Student: The target is low molecular weight phosphotyrosine protein phosphatase 1, from Endopterygota.
Target sequence: MVRKVLMICLGNICRSPIAEVVMVDTLEKANVKDVEVDSAAIGGWHVGNRADPRAISTLQKHGLKCTHIVRQIRKQDFSEFDYIFGMDEDNMSELRRLAPKGSKAELLMLGDFGLEKKNRIIEDPYYERGAEGFETAYQQCVVACAAFMKERLQK
Starting minibinder: GKKTDEELVRETAELIAQIAKVEDPEERDRLENQAGKLMVMLEDNEIARLGYQPSRKEAKAYFREVLKDAKREHPGAFNRLMRRIFGPQ

Predicted complex (target, then binder):
């Protein structure tokens, strides 16, 4: 049985591509099989683009490659994916609004796994100068993805 | 080639006017995504000129200025688009 994980943020260029790549890396290092990971955007204004260069550079600095092409979340995603992760409270609000009644996907905030309460929001780094916010998001994803894998995928 | 800022502003304003008139939510979403794509292109051009990433506040002010006529003519559609792109803040 293949489990499916979808990472969501507003634009799918900063946080959710990082989360996707980190989740894949986490699963590979733990030799966890039969898990598919994707990411998508709430809004469609970056559709067809690659991730933000700062997200790509941050992942590359950690030895990870991002080749994701932005797509917008679809109604079908809520029945296709087992877990759909938002990065912040606004993402969670939009996911609850978009989800069809009775859809199977669990809607979760990624930072609720393994992170301390003060760090559970993975903040949007897009409008920050430089890459510090991208590194912070990366580190949060490393902790959160590992905790989620242990709690929900390895049991 | 590339569209000038003046062309992007004009096209974005035209989309905002269409958004203001449309009744179908799916059509409005498509038009808002289209307008947002042009606004990203405008923002990218502005980043290239500045040589740095503007803050969220500076980006909002930029769009309010360059699209001020569209905002005046269609404030509801403009404000909805800005809220989608920048969030409820």
Every structure and every effect discussed here is computed, with the predicted complexes judged at their binding interface; none is measured. Trial 1 makes K37R + R56K. What do the old residues touch?

Tutor: On the binder's second helix, K37 lies against the target's W45. On its third helix, R56 forms a salt bridge with the target's D124 and rests on the target's Y127. The double mutant is a better predicted binder, so both mutations enter the parent sequence. R37 now hydrogen-bonds to the backbone of the target's V47, while K56 keeps Y127 but loses the salt bridge. The new hydrogen bond may help, though the pair can't be separated.

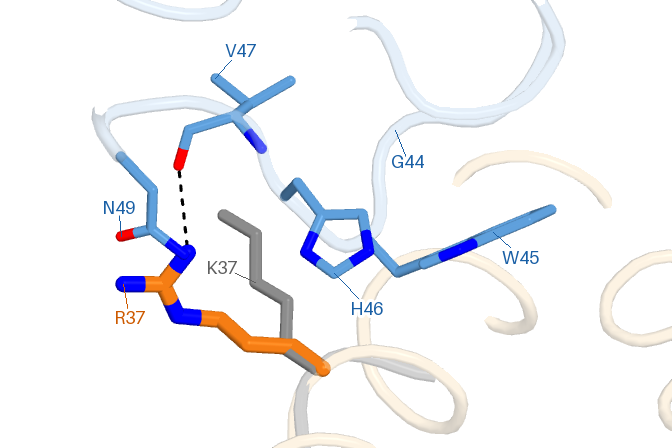
K37R on the binder, with the old side chain in gray, the new one in orange and the target's G44, W45, H46, V47 and N49 in blue. Here and below, any dashes link polar atoms that lie close in one sampled model; the text counts only contacts that most of the models share.

Student: Trial 2 is E26A + G36F, both on helix 2. What is there beforehand?

Tutor: Very little: E26 grazes the target's K75, and G36 grazes the target's W45. Predicted affinity decreases sharply, and neither mutation is kept. The model no longer settles on a trustworthy arrangement, so no new contacts can be read. Phenylalanine is far larger than glycine and may not fit so close to the target, but this trial alone can't assign the blame.

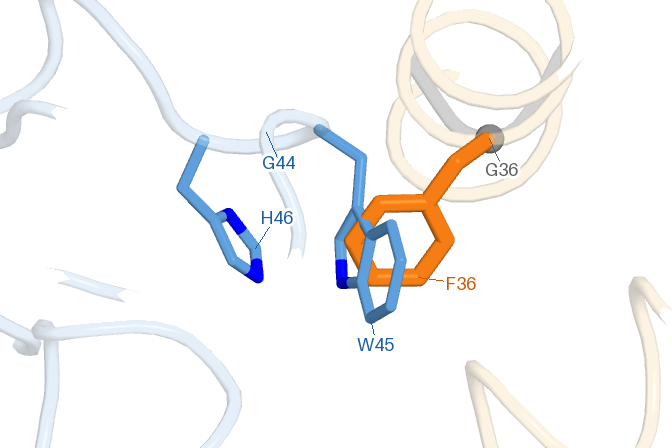
G36F, with the variant laid onto the earlier design's pose, near the target's G44, W45 and H46.

Student: Trial 3 takes the trial 1 design and adds D29E + R30D, again on helix 2.

Tutor: D29 hydrogen-bonds to the target's Q72, whereas its neighbour R30 has no lasting contact with the target. Together the mutations are predicted to be beneficial, and the parent sequence takes up both. E29 keeps the hydrogen bond to Q72, D30 still touches nothing reliably, and the binder's unchanged Q53 gains contact with the target's Y126. These contacts don't clearly explain the gain, or show which mutation brings it.

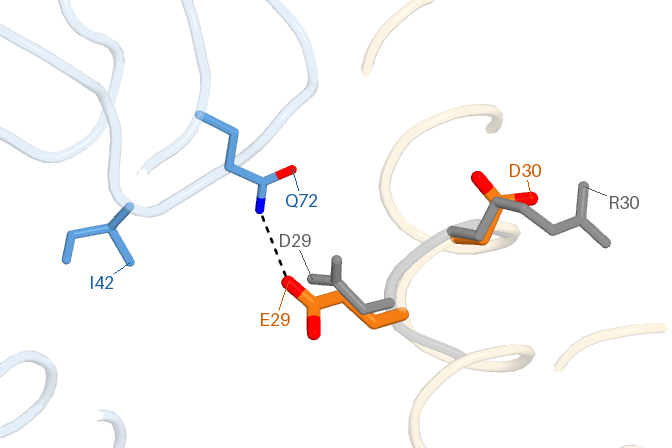
D29E and R30D on the binder, with the target's I42 and Q72.

Student: Trial 4 returns to helix 3 with K56Y. K56 rests on the target's Y127, so how does a tyrosine do?

Tutor: It makes a poorer predicted binder, and K56 stays. Y56 still lies against Y127, ring near ring, but the binder's Q53 loses its contact with the target's Y126. That loss next door may be the cost of the bulkier side chain.

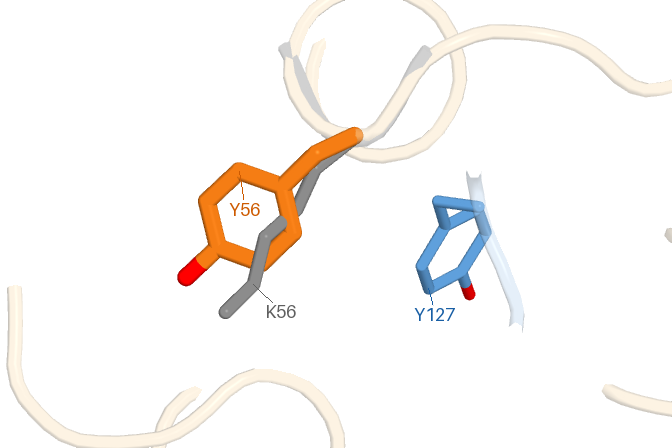
K56Y on the binder, with the target's Y127.

Student: Trial 5 is K57R, one position along the same helix. Does K57 do anything at the interface?

Tutor: Nothing lasting, and the mutation is predicted to be neutral. The parent sequence keeps K57. R57 has no steady partner on the target either, and since both side chains are long and positively charged, little change is to be expected.

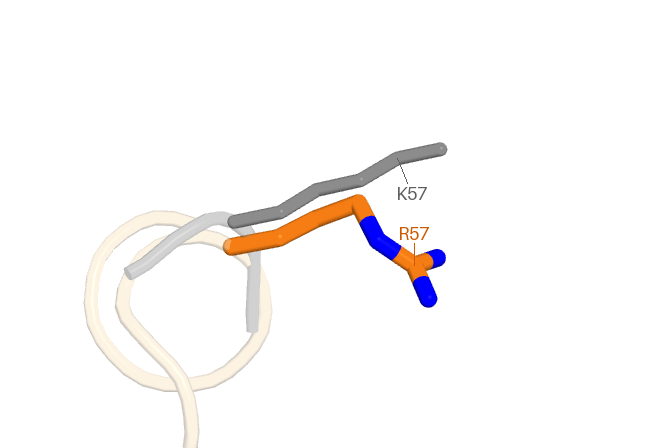
K57R on the binder, with no target residue close enough to be drawn.

Student: Trial 6 revisits position 26 on helix 2, this time with E26W alone. E26 only grazes the target's K75.

Tutor: Tryptophan is predicted to diminish binding, so E26 remains. W26 finds no dependable contact with the target. A likely reason is that a large, greasy side chain gains nothing here without a partner to cover it.

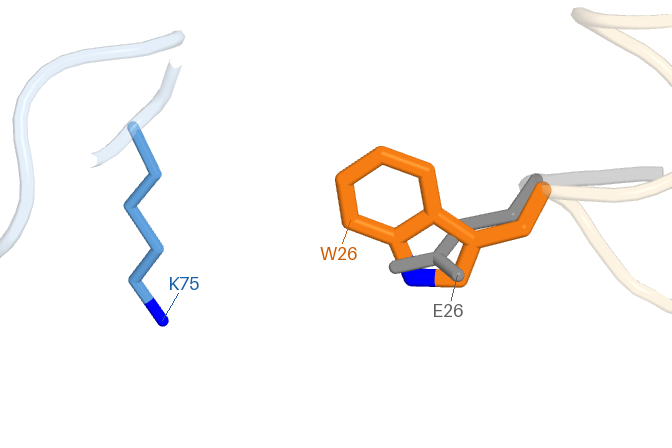
E26W on the binder, with the target's K75.

Student: Trial 7 combines I47V, near the end of helix 2, with K56R on helix 3. What do I47 and K56 contribute?

Tutor: I47 brushes the target's Y126, and K56 rests on the target's Y127. The pair is predicted to be deleterious and is dropped. V47 loses even that light touch, perhaps because it is smaller. R56 still lies against Y127, but no salt bridge to the target's D124 returns. Which mutation does the harm is not resolved.

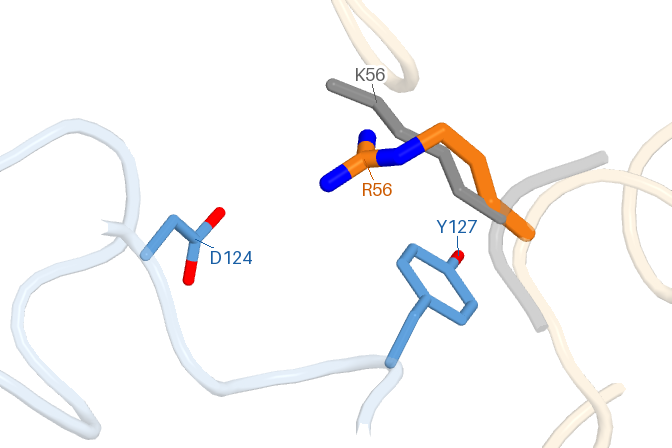
K56R on the binder, with the target's D124 and Y127.

Student: Trial 8 is Q53M, in the loop before helix 3. Q53 seems busy already.

Tutor: It is: its side chain hydrogen-bonds to the backbone of the target's Y126 and lies against the target's Y126 and Y127. Even so, predicted affinity increases with methionine, and Q53M joins the parent sequence. M53 gives up that side-chain hydrogen bond but spreads over the target's Y126, Y127, E128 and R129, while its own backbone hydrogen-bonds to R129. A nonpolar side chain probably suits the two tyrosine rings better.

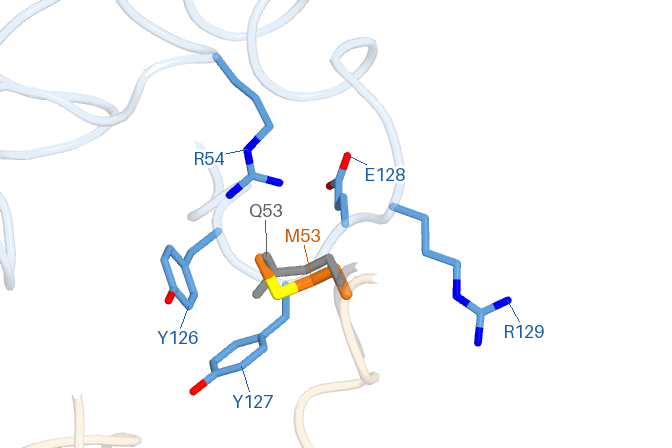
Q53M on the binder, with the target's R54, Y126, Y127, E128 and R129.

Student: Trial 9 is T4S, in a loop near the start of the chain. Does T4 reach the target?

Tutor: Not in any lasting way. Predicted binding is essentially unchanged, and T4 stays. S4 makes no steady contact either, and although M53 loses its packing against the target's R129, the overall prediction hardly moves. Serine and threonine are both small and polar, which fits so mild an effect.

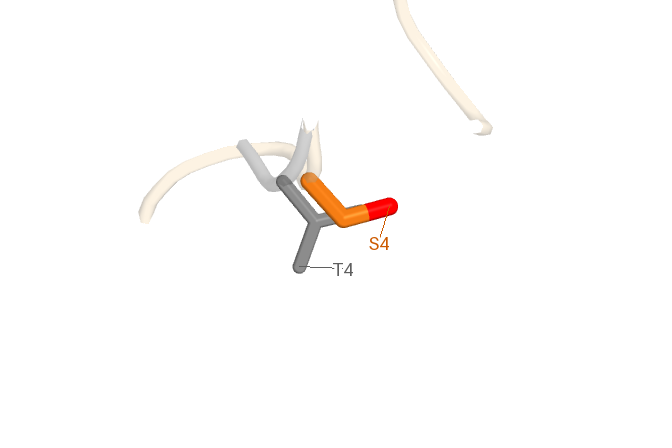
T4S on the binder, with no target residue close enough to be drawn.

Student: Trial 10 is P54M, right beside M53. P54 just grazes the target's Y127. Does a second methionine help?

Tutor: No, it gives a poorer predicted binder, and P54 is retained. M54 touches Y127 as lightly as the proline did, so the contacts don't explain the drop.

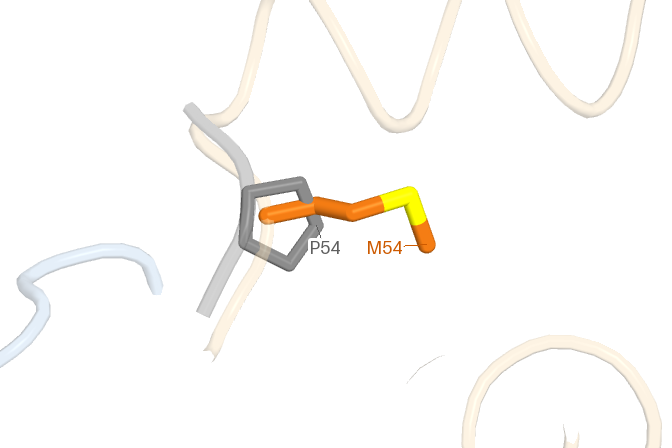
P54M on the binder, with no target residue close enough to be drawn.

Student: Trial 11 is E29N + R37T, both on helix 2. What is at stake?

Tutor: E29 holds its hydrogen bond to the target's Q72. R37, in the current parent sequence, only skims the target's W45 and V47. The two mutations together are predicted to be deleterious, and neither is carried forward. T37 gains a hydrogen bond to the backbone of W45, but N29 merely grazes Q72. Weakening that polar contact may outweigh the gain, though the mutations aren't tested apart.

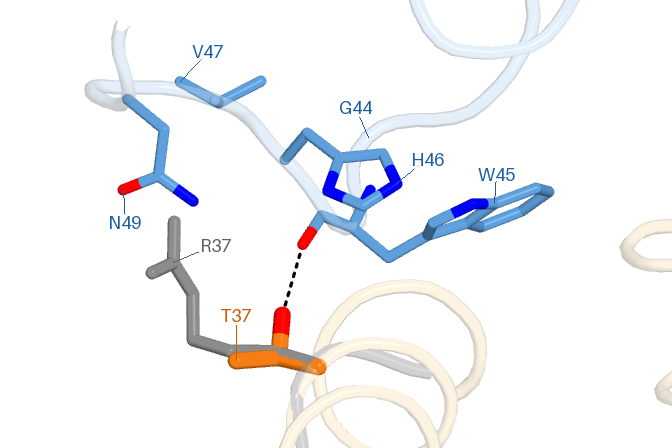
R37T on the binder, with the target's G44, W45, H46, V47 and N49.

Student: Trial 12 is R37L + Y52W. Y52 sits in the loop before helix 3, against the target's R129.

Tutor: And R37 still skims the target's W45 and V47. This pair is a far poorer predicted binder, so the parent sequence stands. The whole pose shifts: L37 ends up grazing the target's P53 and S57, W52 has no firm contact, the binder's E43 loses its hydrogen bond to the target's Y126, and M53 loses R129. Swapping charged arginine for greasy leucine may contribute, but the two mutations can't be told apart.

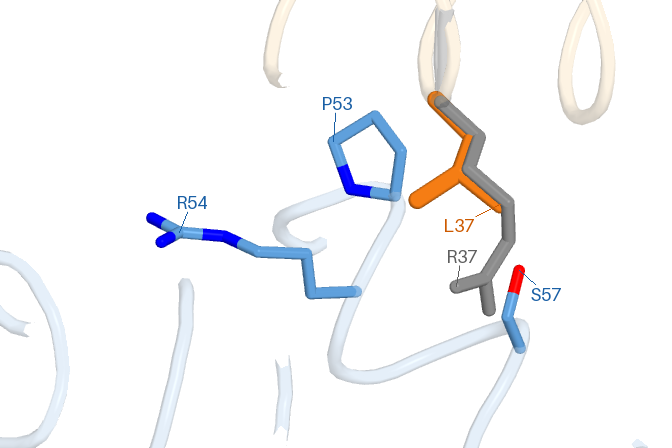
R37L, with the old binder laid onto the new pose, near the target's P53, R54 and S57.

Student: Trial 13 tests position 29 by itself, with E29K. The hydrogen bond to the target's Q72 is the contact to watch.

Tutor: Lysine is predicted to diminish binding, and E29 stays. K29 only brushes Q72. Reversing the charge at this position is the likely problem.

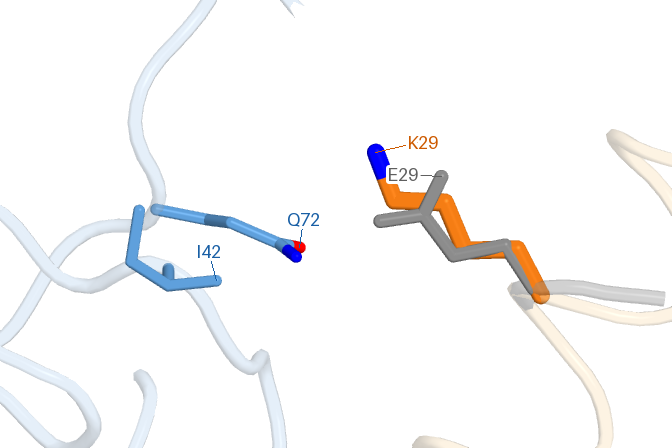
E29K on the binder, with the target's I42 and Q72.

Student: Trial 14 is E26M + E29D. So E26 leaves its light touch on the target's K75, and E29 becomes a shorter acid?

Tutor: Yes, and the pair is predicted to be neutral, leaving the parent sequence as it is. M26 has no lasting contact, and D29 just grazes Q72. Keeping a negative charge at 29 may be what spares the design, although one mutation could be masking the other.

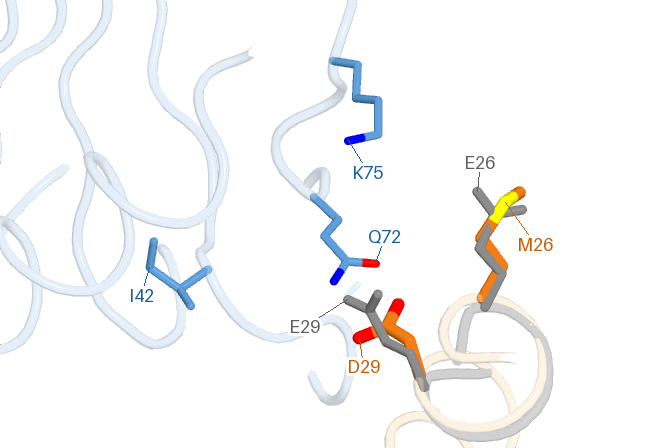
E26M and E29D on the binder, with the target's I42, Q72 and K75.

Student: Trial 15 is A59G, on helix 3, where A59 rests on the target's Y127.

Tutor: Glycine makes a poorer predicted binder, and A59 is kept. G59 no longer holds Y127, and the binder's E43 loses its hydrogen bond to the target's Y126, even as R37 gains one to the backbone of the target's G44. The missing methyl group, small as it is, probably matters against that ring.

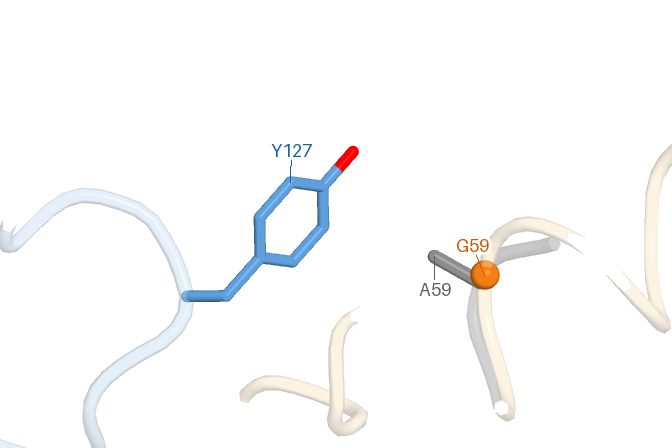
A59G on the binder, with the target's Y127.

Student: Trial 16 is R84F + F86Y, on helix 4. R84 lies along the target's W45, and F86 against the target's Y127.

Tutor: Predicted affinity decreases greatly, and both mutations are rejected. Yet F84 touches the target's G43 and W45, and Y86 keeps Y127 and adds a hydrogen bond to it. The only listed loss is M53's packing against the target's R129. The contacts don't account for so large a drop, nor say which mutation causes it.

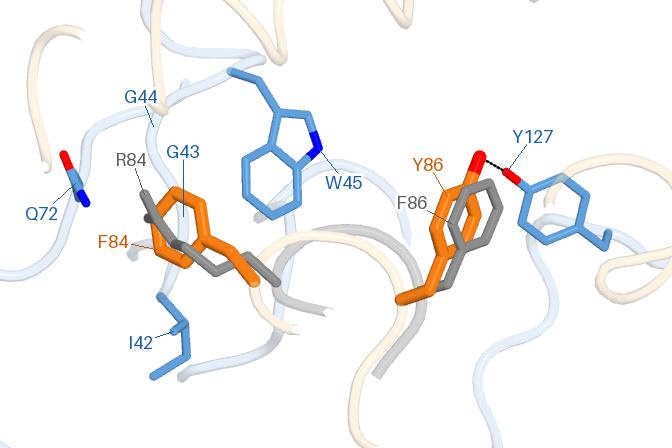
R84F and F86Y on the binder, with the target's I42, G43, G44, W45, Q72 and Y127.

Student: Which design is best overall?

Tutor: The one from trial 8, carrying K37R, R56K, D29E, R30D and Q53M. It is a far better predicted binder than the starting design, though whether it really binds is unknown.
Final design: GKKTDEELVRETAELIAQIAKVEDPEEREDLENQAGRLMVMLEDNEIARLGYMPSKKEAKAYFREVLKDAKREHPGAFNRLMRRIFGPQ

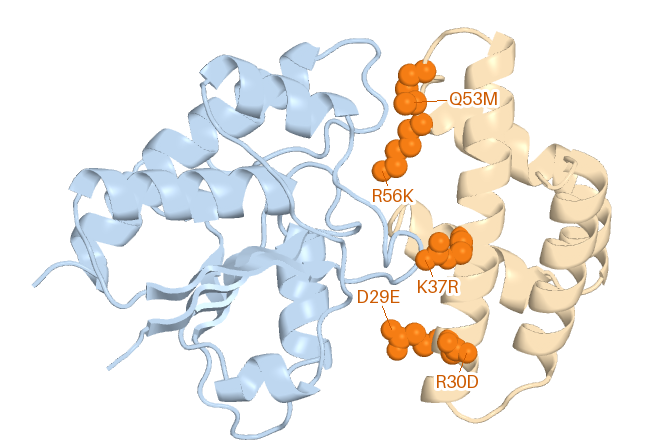
The whole final complex, with the target in pale blue, the binder in pale orange and the side chains that differ from the start as orange spheres.

Student: So what does this target want from a binder?

Tutor: The predictions favor covering the target's tyrosine pair, Y126 and Y127, with a nonpolar side chain at 53, where methionine beats glutamine, and a small one at 59, where alanine beats glycine. At 56, lysine is the safest choice: tyrosine does worse alone, and arginine does worse alongside I47V. Position 29, facing the target's Q72, favors an acid. Lysine there is poorer, and aspartate is tolerated alongside E26M.

Around the target's W45, arginine at 37 is favored more tentatively, since each change there comes with another. N33, which hydrogen-bonds to the target's Q72 and the backbone of its G44, V40 against the target's W45 and H46, and E43, which hydrogen-bonds to the target's Y126 and Y127, all persist in the final design. They look worth keeping, but are never varied.

The predictions advise against tryptophan at 26 and methionine at 54. They also caution against the pairs E26A + G36F, R37L + Y52W and R84F + F86Y, without showing which partner is at fault. Positions 4 and 57, away from the target, tolerate similar residues. And an added contact is no guarantee: T37 and Y86 each gain a hydrogen bond in designs predicted to bind less well.